# Side-chain swaps in a nanobody against a type I restriction enzyme R protein domain

The binder covered the target's N-terminal segment, the adjoining loops and strands, and the start of a helix, a surface of hydrophobic side chains, exposed backbone and scattered charges. The target was a type I restriction enzyme R protein N-terminal domain-containing protein from the Bacteroidota/Chlorobiota group.

Target sequence: MITFETMQELNFPPYAFRLKSSENKPLIFDPIRKKFVVLTPEEWVRQHVVKHLLSVYKYPLSLINVEKELKINNTSKRYDGVIFNPDGSIFLIIECKAPKVKITQETFDQIARYNLAVKAEYLMVTNGLNHYYCQMDYEAKKYIFLRDIPVYSL

Starting nanobody (VHH): QVQLQESGGGLVQAGGSLRLSCAASGSISSAILVGWYRQAPGKEREQVAGISRSGRTLYADSVKGRFTISRDNDTVYLQMNSLKPEDTAVYYCAALFRYLKNGGELYLYWGQGTQVTVSS

The two are predicted to dock like this:
Amino acid sequence: MITFETMQELNFPPYAFRLKSSENKPLIFDPIRKKFVVLTPEEWVRQHVVKHLLSVYKYPLSLINVEKELKINNTSKRYDGVIFNPDGSIFLIIECKAPKVKITQETFDQIARYNLAVKAEYLMVTNGLNHYYCQMDYEAKKYIFLRDIPVYSL
Amino acid sequence: QVQLQESGGGLVQAGGSLRLSCAASGSISSAILVGWYRQAPGKEREQVAGISRSGRTLYADSVKGRFTISRDNDTVYLQMNSLKPEDTAVYYCAALFRYLKNGGELYLYWGQGTQVTVSS
Repeated sequence: MITFETMQELNFPPYAFRLKSSENKPLIFDPIRKKFVVLTPEEWVRQHVVKHLLSVYKYPLSLINVEKELKINNTSKRYDGVIFNPDGSIFLIIECKAPKVKITQETFDQIARYNLAVKAEYLMVTNGLNHYYCQMDYEAKKYIFLRDIPVYSL
Repeated sequence: QVQLQESGGGLVQAGGSLRLSCAASGSISSAILVGWYRQAPGKEREQVAGISRSGRTLYADSVKGRFTISRDNDTVYLQMNSLKPEDTAVYYCAALFRYLKNGGELYLYWGQGTQVTVSS
């Protein structure tokens, strides 16, 4: 007997998605990568973030990257989302978690510390239910929590 | 396993109305998203309307003001008014669920589809 879990509705406005099934897997269209990808709880969150960036924050699609590998010094890391400034510097790094993953202060500090080398202006961490934002200060090696990130201007 | 069955499609003249129903073999109350998609020949399947568990609705721009989605526990409805030839398509009911086991994998169920044909 298959039983379903009552999953909390994500804390986003409702968005339309292109969905399909392929070989027993649900797929969701990713407008950034321009392909269908396997739909997981984390991908559900990521695709809501993408729609939210486009609609509420007004970021151009061309500046948004998903599942982007960045090489930092002698290491590389794949990020759930990367938004660039027009000059090619990193404006925002996004980390997405599945909704049941709790984001604690300790978890956020760990993510923020790990990202000090990236030199992004802003960091966002979300599980789709709770959204956390900060501005990075690389000289002081610390960060300041924000209520929100800037809307795209220009 | 959930099975979805659409009904209410058919042939109607432009300006007319149809009401689609989607009956579920199990409860859809736990679905993350329940909605209607449509697919015209040679085109990709597109979302027409959706309704969340909390009752929030969304509509494609092409149907806003003409279509209304609603549901009860076991049935999802799509009231289609002021139909246009451009609305001609196969309409599919869809429901997205999360299973309790296996780390909460997502499953997407589709109905078989019901044909809506709007003559000019």

All structures and binding effects were computed, not measured. Numbering is sequential along each chain and follows no antibody scheme. Each design was made from, and compared with, the best so far, called the incumbent.

## Design 1: F97Y and Y99D

F97Y and Y99D in the binder's CDR3 were predicted to leave binding about as it was. Y97 still lay against target F4, while D99 kept target I2 but lost F4. The ring at position 99 appeared dispensable, and the starting design remained the incumbent.

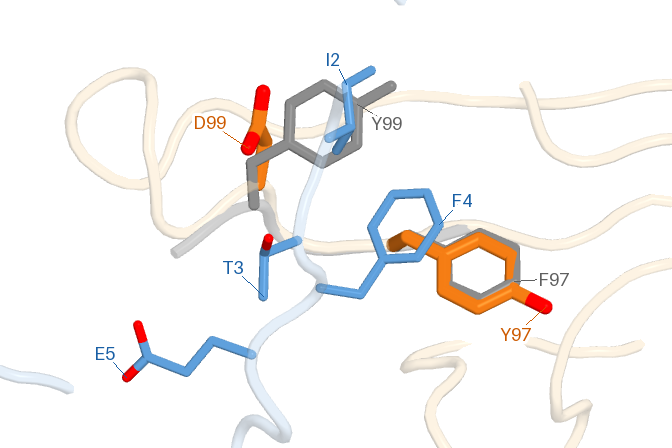
Y99D and F97Y beside target I2, T3, F4 and E5, with old side chains gray, new ones orange and target residues blue. Throughout, dashed lines are the polar contacts of just the one model drawn; only those that persist from model to model count as bonds in the text.

## Design 2: S52T and L106F

Note on S52T and L106F: predicted binding went up. In CDR2, T52 kept serine's hydrogen bond to target E9 and also packed against that residue. In CDR3, F106 retained target L39, T40 and P41 and reached W44. Either the added methyl or the broader ring could have improved the fit. Both swaps were carried forward.

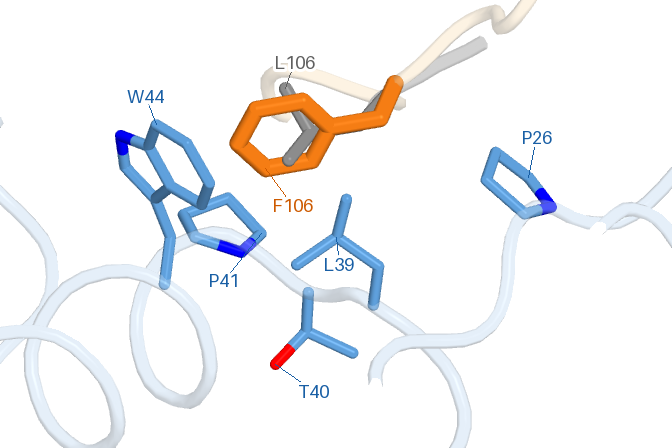
L106F among target P26, L39, T40, P41 and W44.

## Design 3: F106V and L108M

With F106V and L108M, the binder's modelled hold loosened greatly. The short V106 lost target L39, T40 and W44, touching M7, P26 and P41 instead. M108, also in CDR3, gave up target K20 and formed a backbone hydrogen bond with N24. The loop seemed to have shifted to a poorer fit, and neither swap was kept.

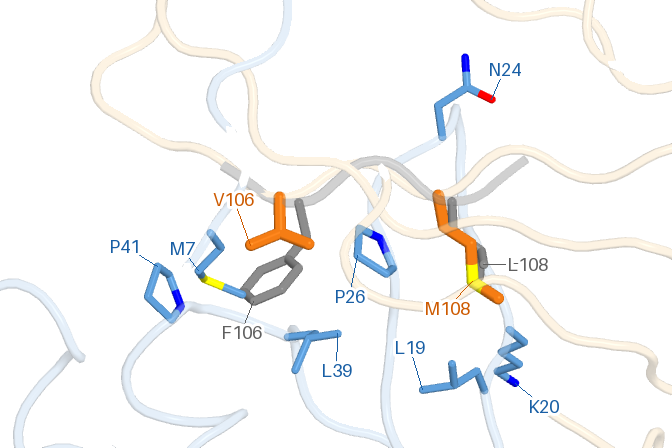
F106V and L108M near target M7, L19, K20, N24, P26, L39 and P41.

## Design 4: K101R

K101R in the binder made little difference to predicted binding. This CDR3 lysine had no stable partner, whereas arginine rested on target F4. Binder F97 lost F4 in turn, so gains and losses may have cancelled. The incumbent stood.

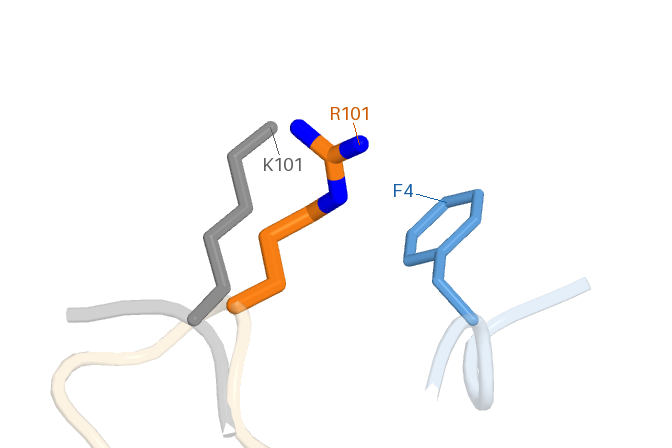
K101R beside target F4.

## Design 5: L58E and L96H

For L58E and L96H, predicted binding fell sharply, and no reliable binding arrangement emerged. L58 in CDR2 had covered target P14, Y15 and A16, and L96 in CDR3 had met target L39 and W44. Polar groups are costly to bury against such surfaces, although either swap could have been responsible. Both were discarded.

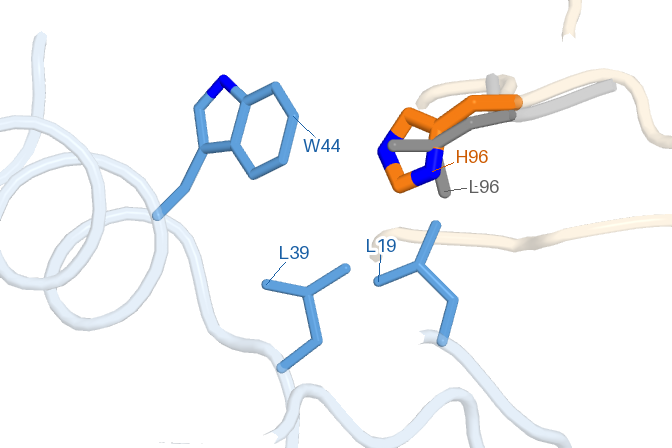
L96H laid onto the incumbent's pose, with target L19, L39 and W44.

## Design 6: L58K and Y109M

With L58K and Y109M, the computed hold became far weaker, and the binder could not be placed with confidence. Lysine brought a charge to the position facing target P14, Y15 and A16, while methionine replaced a CDR3 ring that had leaned on target F4. Their effects could not be separated, and neither was retained.

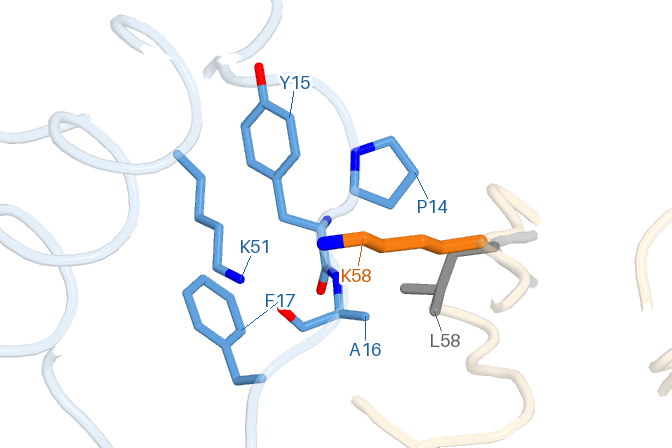
L58K laid onto the incumbent's pose, with target P14, Y15, A16, F17 and K51.

## Design 7: L58V

L58V in the binder left predicted binding essentially unchanged. Valine covered target P14, Y15 and A16 just as leucine had, suggesting that this patch accepted a smaller hydrophobic side chain. The incumbent kept leucine.

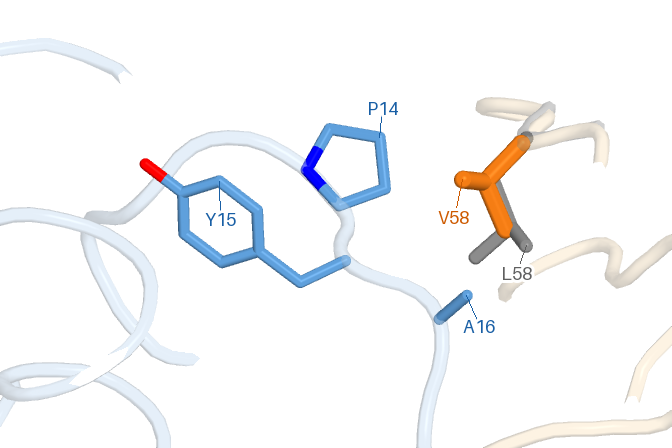
L58V against target P14, Y15 and A16.

## Design 8: R98F

Note on R98F: predicted binding rose. The CDR3 phenylalanine lay on target M7 and P41, as arginine had, and binder F106 gained target P26, although binder I32 and R53 lost M7. An uncharged ring probably suited the nonpolar methionine and proline better than arginine did. This design became the incumbent.

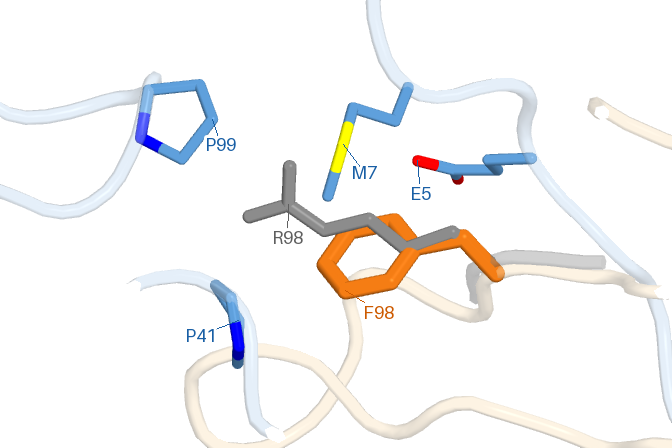
R98F with target E5, M7, P41 and P99.

## Design 9: I32T and F106L

With I32T and F106L, the predicted hold barely changed. T32 in CDR1 still touched target W44. L106 kept target L39, T40 and P41 but lost M7, P26 and W44, while binder F98 gained W44 and a backbone hydrogen bond to M7, perhaps compensating. Neither swap was adopted.

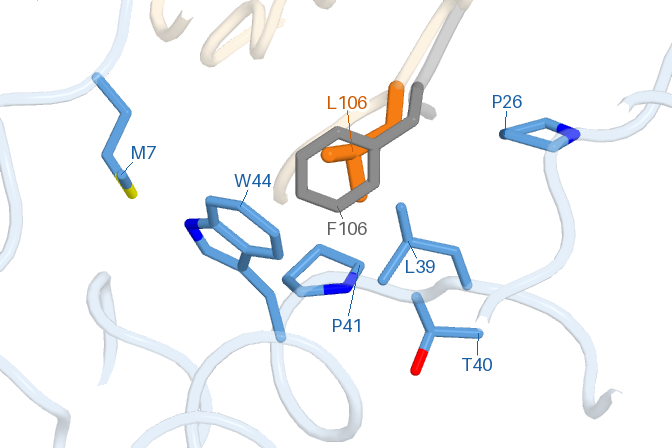
F106L among target M7, P26, L39, T40, P41 and W44.

## Design 10: S30I and L96Y

S30I and L96Y in the binder greatly weakened predicted binding. In CDR1, I30 settled on target F4 and T6, where serine had only grazed T6. Y96 kept target W44 but exchanged L39 for L19, and binder I32, F98 and L108 lost target W44, P41 and L19, respectively. The larger ring may have displaced its neighbours. The incumbent was retained.

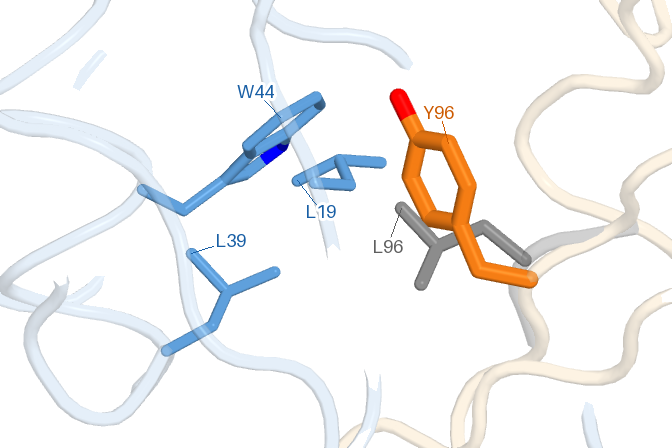
L96Y beside target L19, L39 and W44.

## Design 11: S30N and G104D

For S30N and G104D, predicted binding improved. N30, like serine, only brushed target T6. In CDR3, glycine had scarcely reached target P41, whereas D104 formed a salt bridge with target K100. Binder L100 also gained target T6. The charge pair was the more evident explanation, though it was not tested alone. Both swaps entered the incumbent.

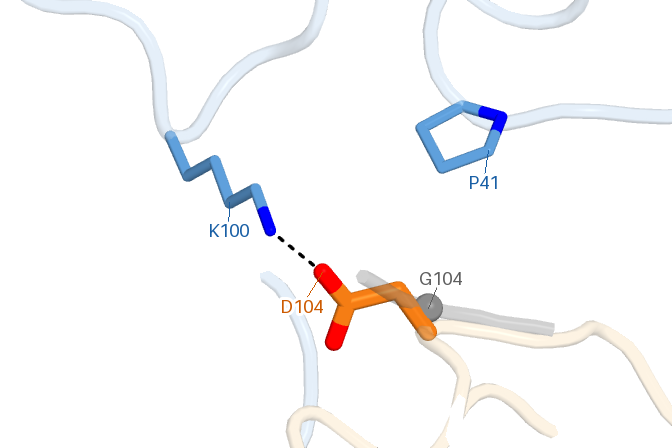
G104D with target P41 and K100.

## Design 12: L96W and F106V

With L96W and F106V, the modelled hold slackened severely. W96 left target L39 and W44 for L19, and V106 lost target M7 and W44. Tryptophan was plausibly too bulky for leucine's place, and valine too short to stand in for the ring. Both were set aside.

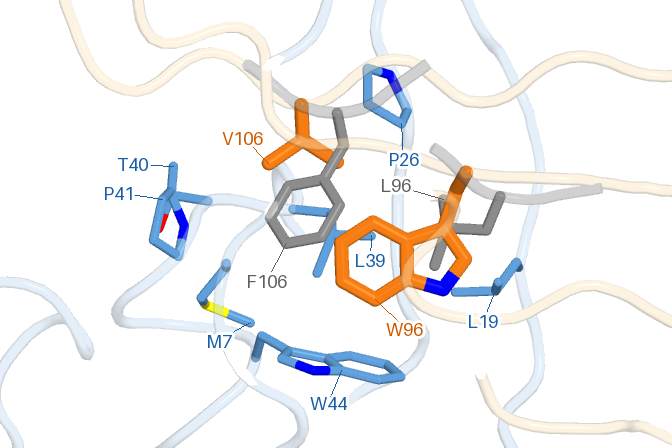
F106V and L96W near target M7, L19, P26, L39, T40, P41 and W44.

## Design 13: R56K and F106M

R56K and F106M in the binder weakened predicted binding. In CDR2, K56 preserved the salt bridge to target E9 but lost the hydrogen bond to the F12 backbone, which arginine's branched head had made at the same time. M106 kept target L39, T40, P41 and W44 but lost M7 and P26. Either loss may have mattered, and the incumbent stayed.

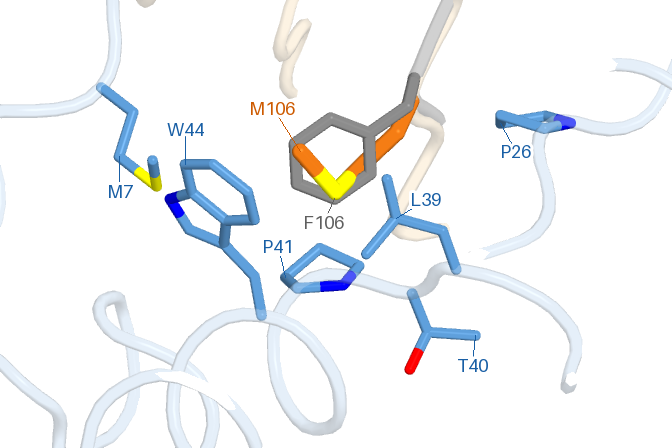
F106M among target M7, P26, L39, T40, P41 and W44.

## Design 14: F106Q and L108V

Note on F106Q and L108V: predicted binding went down. The polar Q106 retained only target P26 and P41. V108 lost target L19 and K20, meeting S21 and the N24 backbone instead. Both swaps reduced hydrophobic coverage, a likely cause of the decline, and neither was carried forward.

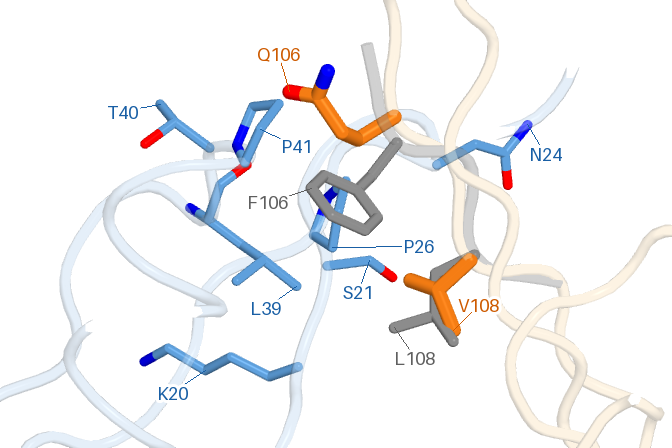
F106Q and L108V near target K20, S21, N24, P26, L39, T40 and P41.

## Design 15: Y99F

With Y99F, the computed hold stayed much the same. Both rings only skimmed target E5, so the hydroxyl evidently had little to do at the interface. The incumbent kept tyrosine.

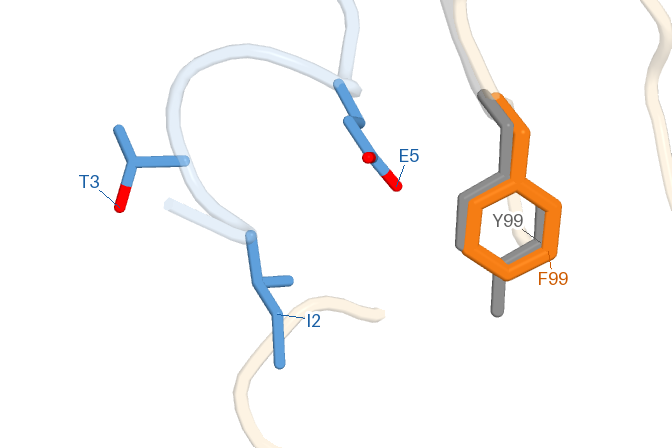
Y99F beside target I2, T3 and E5.

## Design 16: S54E and L96N

S54E and L96N in the binder greatly reduced predicted binding and yielded no dependable model of the complex. S54 in CDR2 had hydrogen-bonded to target E9, which a glutamate would tend to repel. Asparagine put a polar amide where leucine had met target L39 and W44. Either could have been disruptive, and both were dropped.

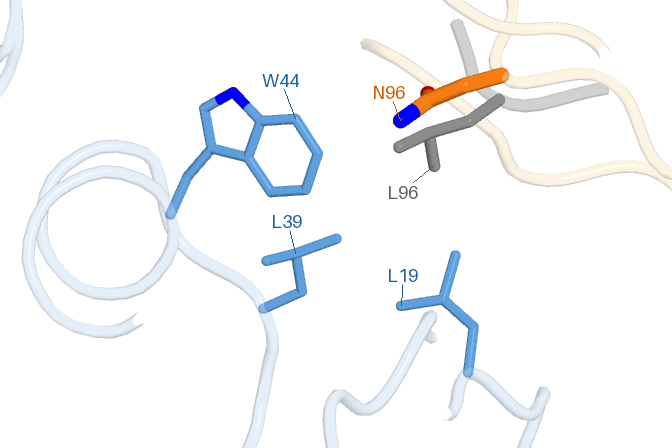
L96N laid onto the incumbent's pose, with target L19, L39 and W44.

## Design 17: L96F and F98L

For L96F and F98L, predicted binding dropped steeply. F96 kept target L39 and W44 and added P26. L98 lost target P41 and moved its backbone hydrogen bond from T6 to E5, while binder L100 lost its own backbone bond to E5. The contacts alone did not explain so large a fall, though CDR3 may have slipped along the target's N-terminal segment. Neither swap was kept.

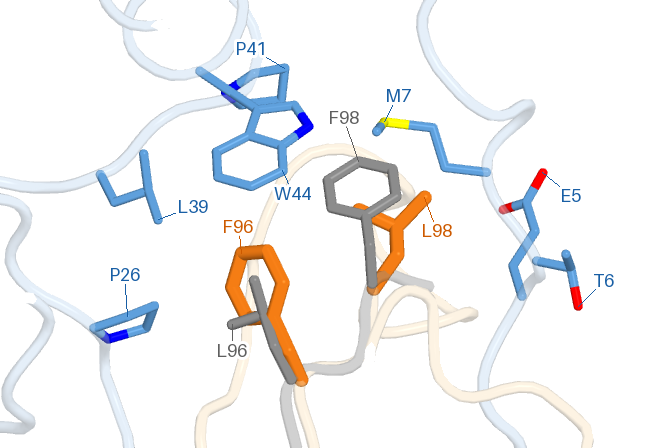
F98L and L96F near target E5, T6, M7, P26, L39, P41 and W44.

## The final design

Design 11 was the best overall, carrying S30N, S52T, R98F, G104D and L106F. It was predicted to bind far better than the starting nanobody, with a confidently modelled interface.

Final sequence: QVQLQESGGGLVQAGGSLRLSCAASGSISNAILVGWYRQAPGKEREQVAGITRSGRTLYADSVKGRFTISRDNDTVYLQMNSLKPEDTAVYYCAALFFYLKNGDEFYLYWGQGTQVTVSS

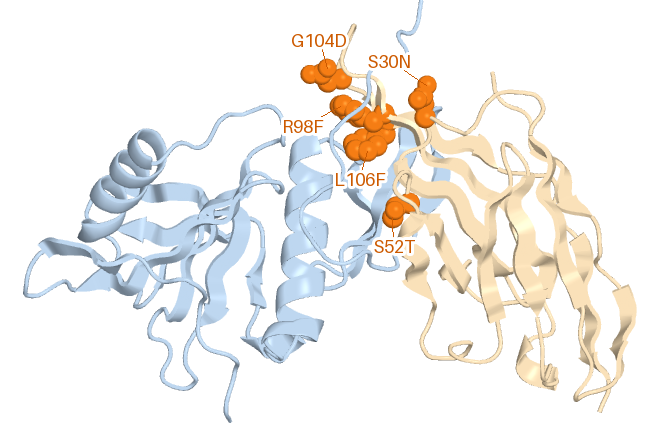
The whole final complex, with the target pale blue, the binder pale orange and side chains that differ from the start as orange spheres.

## What the target wants from a binder

The predictions favored hydrophobic CDR3 side chains over target M7, P26, L39, P41 and W44. Phenylalanine at binder position 98 was an improvement on its own. Position 106 suited phenylalanine and tolerated leucine alongside I32T, whereas designs with valine, methionine or glutamine fared worse. Position 96 appeared to need leucine: every polar or aromatic replacement accompanied a large predicted loss, although always with a second swap. Binder L108 over target L19, K20 and P26 was likewise best left alone, and target P14, Y15 and A16 accepted leucine or valine at binder position 58.

Around these patches, the predictions favored complementary polar groups: binder T52, S54 and R56 around target E9, and binder D104 opposite target K100. Framework contacts, left unedited, completed the interface, with binder Y37 and Q47 bonding to the target F17 backbone, binder E44 to target R18 and binder W110 to target S21. Binder positions 97, 99 and 101 tolerated the swaps tried. Judging from paired swaps, the changes to avoid were added bulk or polarity at 96, charge at 58, an acid facing target E9, lysine at 56, and short or polar side chains at 106.